# Fitting a helical minibinder to a bacterial N-acetyltransferase

This site on a bacterial N-acetyltransferase poses a mixed chemical problem. An arginine-rich helix lies beside strands carrying acidic, aromatic and aliphatic side chains, and a 66-residue minibinder has to meet both surfaces with its two helices.

Target sequence: MSPLNLRPTIPEDVPGILKLISEVYAEYDCVLDAEGEEPHLLEPGPYFRSHGGEFWVVEEDGNIRATVAVMLNEDSGELKTLYVHTSLRRQGWGRRLTNLAIDYARAAGKRKMILWSDTRFRDAHRLYRNMGFREMGIRDLKDSNNTVEYGFEMSLV

Starting binder: DMTPIEKAELSIKLFLAEIAIDLKEIKENPDDEEKVKDNAELIEHLLESIENNIERIIEEEKKARQ

A model of the two together, with the target as the first chain:
């Protein structure tokens, strides 16, 4: 088994990032439209760093196997873009990557963590609730995939 | 665009559907002690979320009358 490399993203990762997200979307009969609906994914490192955050990948032999990002708001960190390839599932990577984003936000002095998660991603919701996140809202994205999202939040103090 | 009450109502509806799934998994796997425990804890969290959304509706009704 090739070693896994958790690191900040580089521009060369973008095709692999889009491939991973497209594969996860396909599990739910959804299609990723990066240029039309997720343009920040075309330059994820610069986008998240411009918001005080970071975008990480887990890379295996040139393949992107997982992602997570965080951005910073005035009082909160916001977890974004948590995706795990099927080959890494049920090995604790979801929790490890979520904790990475939490640790980043806490180190930046943020008092809470928030996230928005597609209502279809039941395994992710189970993870967040088990980590201490509480539901705080719901929103309709009115996008091409008819996405509705739960909002979750957790105190970092 | 949904009002705060409509958002809370949608959340309650979806969380009730999730509870139904978690209960079905318990009933189909009664001897899997880890799954039964995990699903029961998740149901408790979903019930708290439902209760919070009911409180949110009550609070919004009070604001509308003030």

All structures and binding outcomes here are computed, not measured. Each swap is made in the binder and judged against the working design, meaning the best one so far.

## 1. L14→W

If L14→W is built into the starting binder, the target is predicted to find it a far looser partner. L14, on the first helix, rests against target Y150, whereas the tryptophan variant has no reliable docked position. The indole is probably too bulky for this spot, and leucine stays.

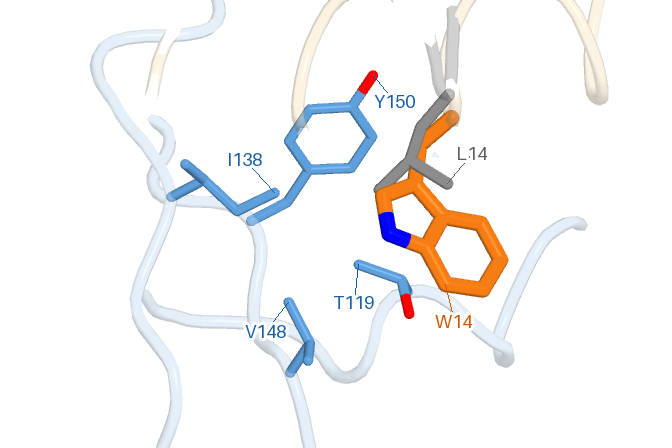
L14→W beside target T119, I138, V148 and Y150, with the old side chain gray, the new one orange and target residues blue. Throughout, dashed lines are the polar contacts of just the one model drawn; a bond that most other predictions lack is treated as absent in the text.

## 2. L14→Q

Once L14→Q is made, the modelled interaction is weakened. Glutamine still lies against target Y150, but contacts shift elsewhere: among other changes, binder E18 gains a salt bridge to target R122, while binder N53 and R56 lose their bonds to target E135. A polar amide seems a poorer match for the ring than leucine, which is kept.

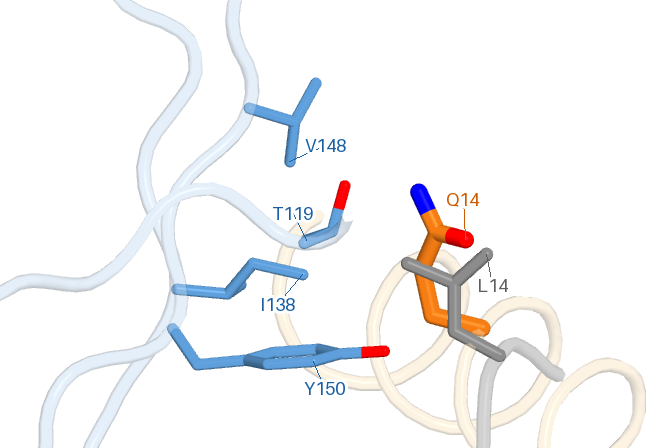
L14→Q with target T119, I138, V148 and Y150.

## 3. K7→R

The K7→R variant is predicted to bind far less tightly than the working design. K7, early in the first helix, leans on target I138; with arginine, the binder's placement becomes uncertain. The charge is unchanged, so the broader guanidinium group may be responsible, though the contacts do not settle this. Lysine stays.

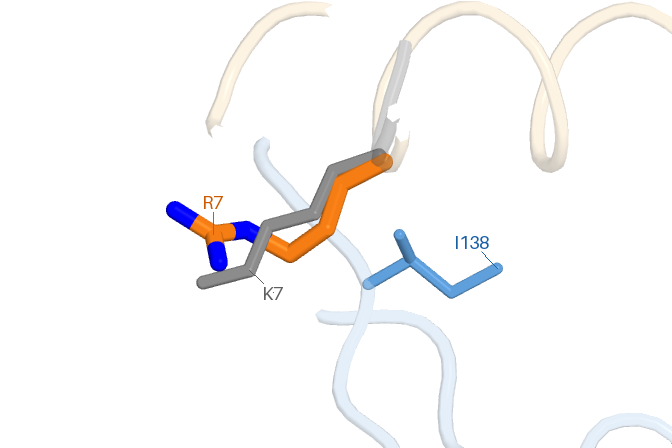
K7→R near target I138, with the variant laid onto the earlier design's pose.

## 4. H45→W

For H45→W, the computed verdict is neutral. H45, on the second helix, touches target R129. Tryptophan keeps that contact, reaches target R134, E135 and F152, and hydrogen-bonds to the backbone of target F133, while binder S49 loses its bond to R129. The wider footprint brings no clear benefit, so histidine remains.

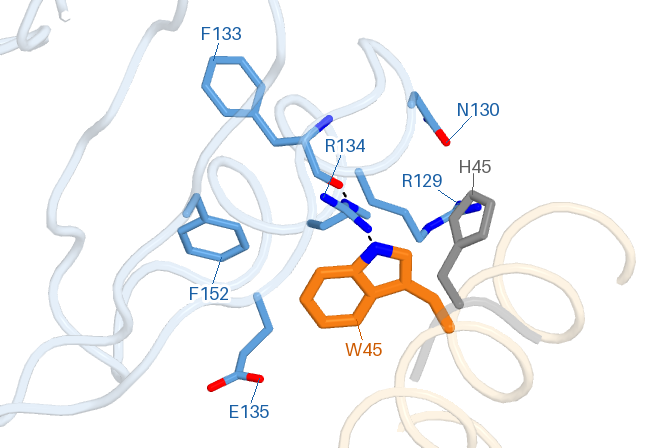
H45→W among target R129, N130, F133, R134, E135 and F152.

## 5. F15→M

F15→M is expected to leave binding about as strong as before. Like phenylalanine, methionine at this first-helix position sits against target E135 and Y150, although binder L14 slips off Y150. A flexible nonpolar chain can apparently stand in for the ring. The swap is not adopted.

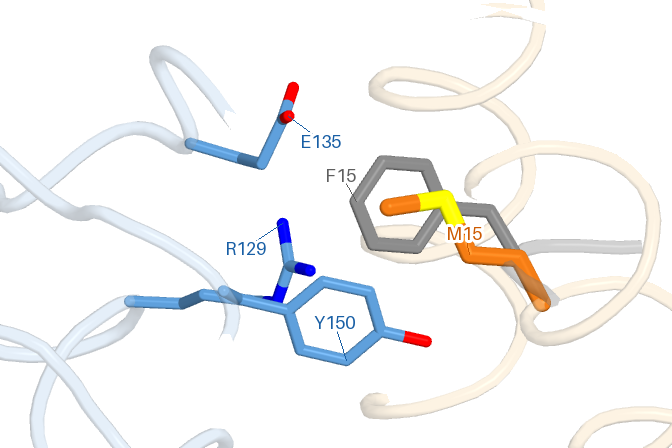
F15→M with target R129, E135 and Y150.

## 6. S49→Q

With S49→Q, the target is predicted to find the binder a much looser partner. S49, on the second helix, hydrogen-bonds to target R129, but the glutamine variant yields no trustworthy complex. A longer neutral side chain may take up room without offering enough in return. The swap is dropped.

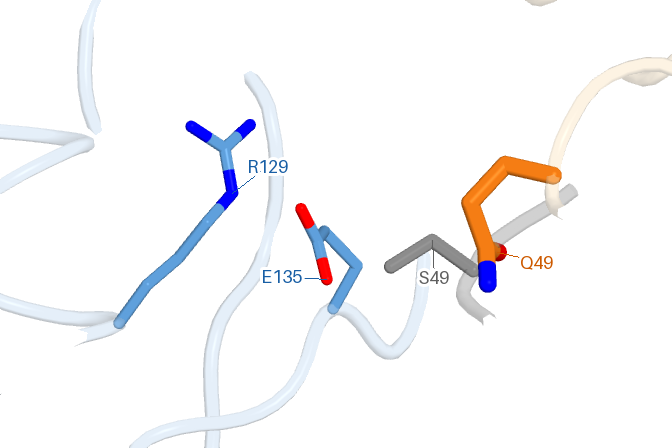
S49→Q with target R129 and E135.

## 7. L14→V

Once L14→V is made, the modelled interaction is badly undermined. Leucine's contact with target Y150 gives way to an unsettled binding mode. Valine is shorter and less suited to a helix; taken with tryptophan and glutamine, it suggests that this position needs leucine's shape as well as its nonpolar character. L14 stays.

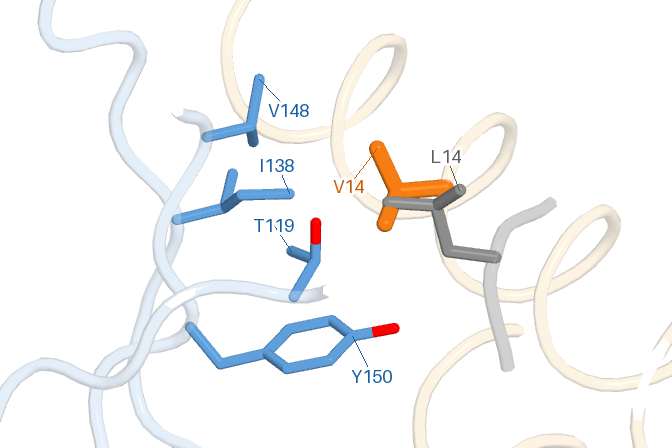
L14→V beside target T119, I138, V148 and Y150.

## 8. F15→R

The F15→R variant is computed to bind far less tightly. Phenylalanine covers target E135 and Y150, and although arginine might in principle pair with E135, no dependable arrangement emerges. Since methionine is tolerated, the likely trouble is a positive charge in a packed spot near target R129. F15 is retained.

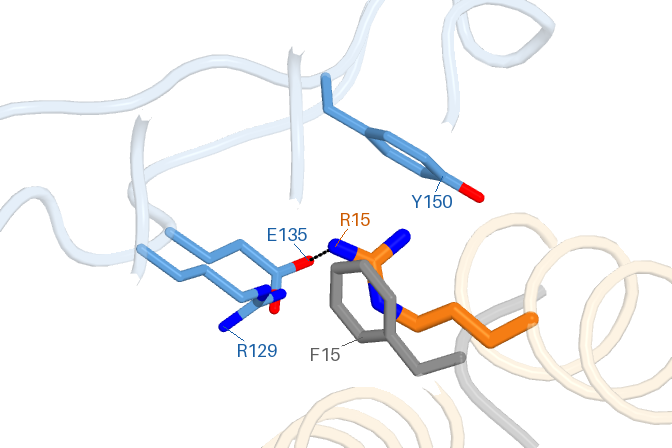
F15→R with target R129, E135 and Y150.

## 9. L42→D

For L42→D, the computed verdict is a large gain. L42, on the second helix, lies against target R126 and R129. Aspartate still touches R126 and forms salt bridges with both. Binder E18 also gains a salt bridge to R129 while losing its packing against target Y150, and binder S49 gives up its bond to R129.

A carboxylate plausibly serves these clustered arginines better than a hydrocarbon can, because it offsets their charge. D42 enters the working design.

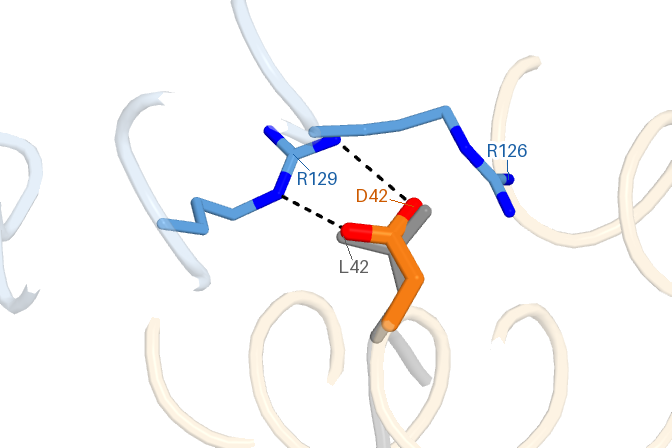
L42→D with target R126 and R129.

## 10. D38→N

D38→N is expected to leave affinity near that of the new working design. D38, on the second helix, only grazes target R126, and asparagine makes no lasting contact. R126 trades its bonds with binder N39 and D42 for a salt bridge with binder E25, which may compensate. D38 stays.

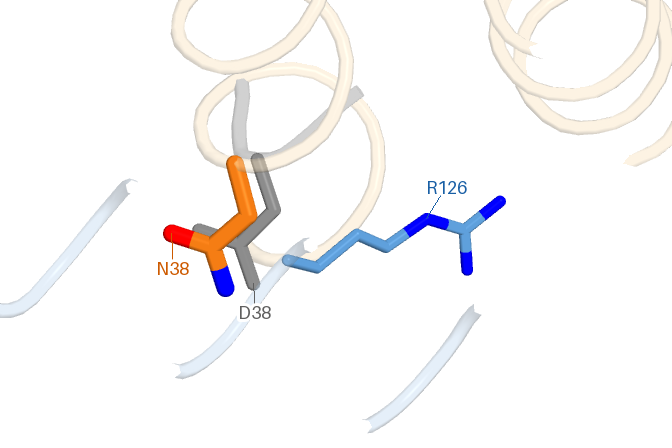
D38→N near target R126.

## 11. D1→G

If D1→G is introduced, the target is predicted to find an essentially unchanged partner. D1, in the loop at the binder's N-terminus, brushes target K142, while glycine has no persistent contact. So marginal an interaction seems to count for little, and the swap is not kept.

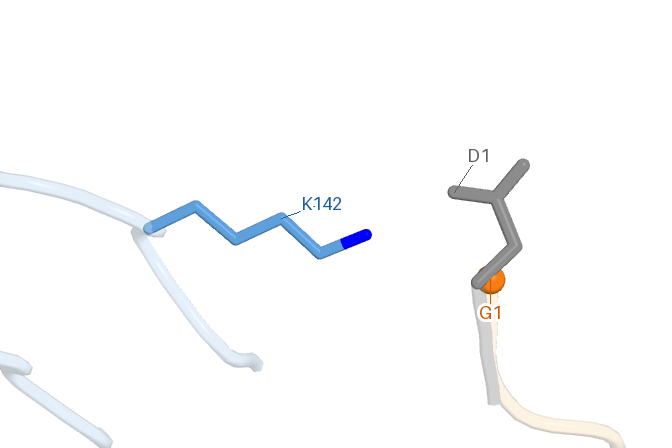
D1→G near target K142.

## 12. S49→E

Once S49→E is made, the modelled interaction is strengthened. In the working design, serine only skims target E135. Glutamate settles against target R134 and E135 and hydrogen-bonds to the E135 backbone. Binder S11 gains a hydrogen bond to E135, and binder R56 gains one to its backbone.

The new carboxylate sits close to that of E135, but nearby target arginines may offset the repulsion. Similarly sized glutamine fares badly, which points to charge, though that swap lacks D42. E49 joins D42 in the working design.

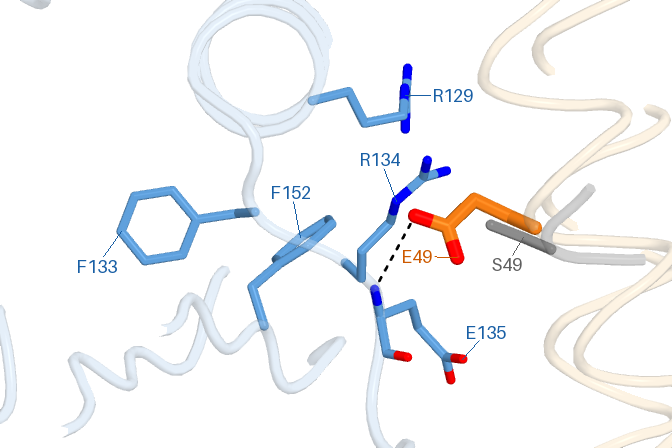
S49→E among target R129, F133, R134, E135 and F152.

## 13. I58→E

The I58→E variant is predicted to bind about as tightly as the working design. Neither residue at this position, late in the second helix, stays in touch with the target, so the added charge presumably has nothing to pair with there. I58 remains.

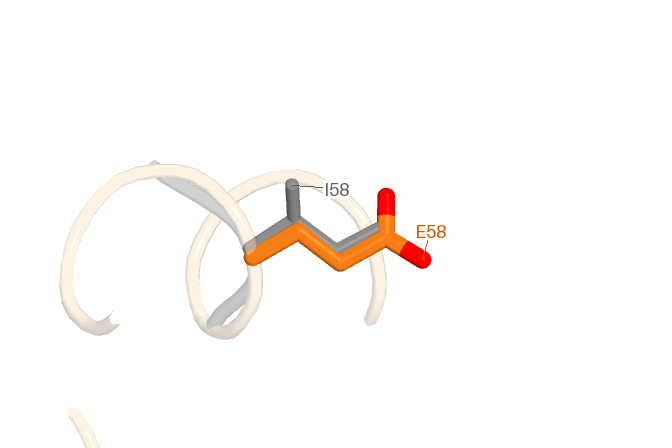
I58→E, with no target residue close enough to draw.

## 14. E49→R

For E49→R, the computed verdict is a heavy loss. Glutamate fits against target R134 and E135 and accepts a backbone hydrogen bond, whereas the arginine variant finds no convincing placement. Arginine's side chain cannot accept that bond and is probably repelled by target R129 and R134. E49 is kept.

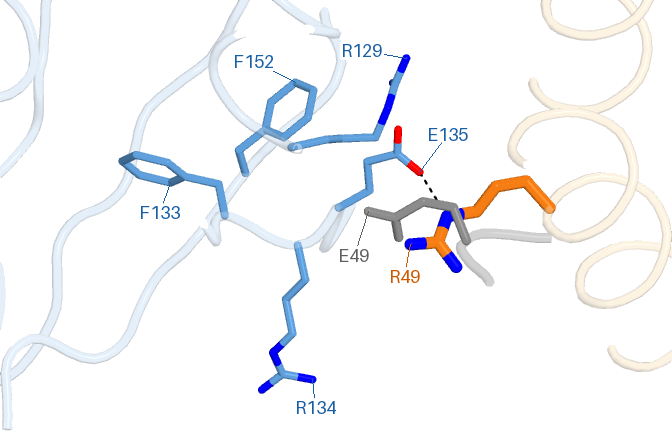
E49→R among target R129, F133, R134, E135 and F152.

## 15. R56→D

R56→D is expected to make binding far weaker. R56, on the second helix, holds target E135 through both a salt bridge and a backbone hydrogen bond, and rests on target M136. Aspartate sustains none of these contacts, likely because it is short and shares the charge of E135. Arginine stays.

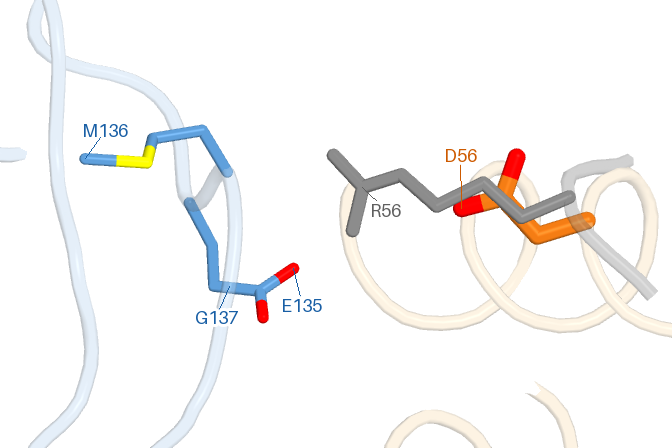
R56→D with target E135, M136 and G137.

## 16. R56→E

With R56→E, the target is predicted to find the binder a far looser partner. Glutamate also loses arginine's hold on target E135 and M136, and a salt bridge gained between binder E25 and target R126 does not make up for it. The longer acid offers no rescue, suggesting that positive charge and hydrogen-bond donors matter here. R56 is retained.

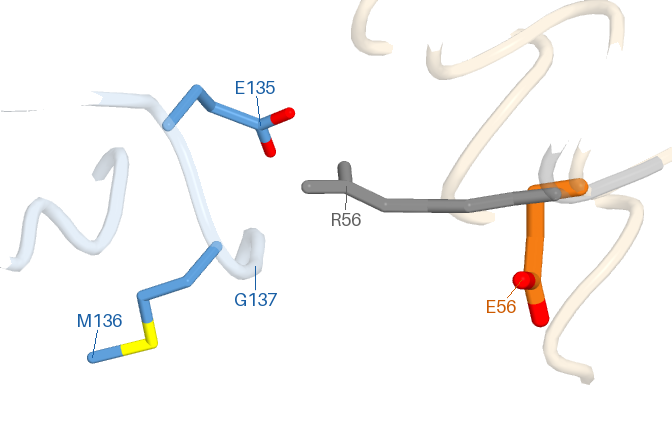
R56→E with target E135, M136 and G137.

## The resulting binder

The best design carries L42→D + S49→E. It is predicted to bind far better than the starting binder, and its interface is modelled with confidence.

Final sequence: DMTPIEKAELSIKLFLAEIAIDLKEIKENPDDEEKVKDNAEDIEHLLEEIENNIERIIEEEKKARQ

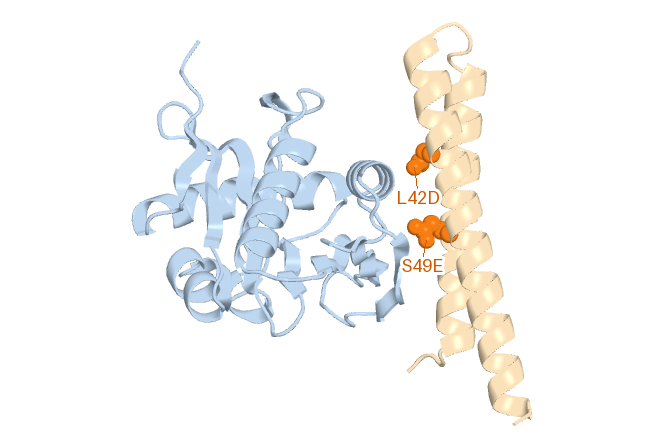
The whole final complex, with the target pale blue, the binder pale orange and the changed side chains, D42 and E49, as orange spheres.

## What this target wants

The predictions favor acids facing the target's arginine-rich helix. Binder D42 pairs with target R126 and R129, and binder E18, D22 and E25, though untested by swaps, add further salt bridges to that helix. Around target E135, the favored arrangement is a glutamate at binder position 49 to bond with the backbone, and an arginine at 56 to engage both backbone and side chain.

Against target Y150, the models favor leucine at binder position 14 and a nonpolar phenylalanine or methionine at 15, with binder K7 kept against target I138. Swaps to avoid in the binder are tryptophan, valine or glutamine at 14, arginine at 7, 15 or 49, glutamine at 49, and either acid at 56. The swaps tried at 1, 38, 45 and 58 make little predicted difference, so extra contact or charge appears useful only where it matches the local chemistry.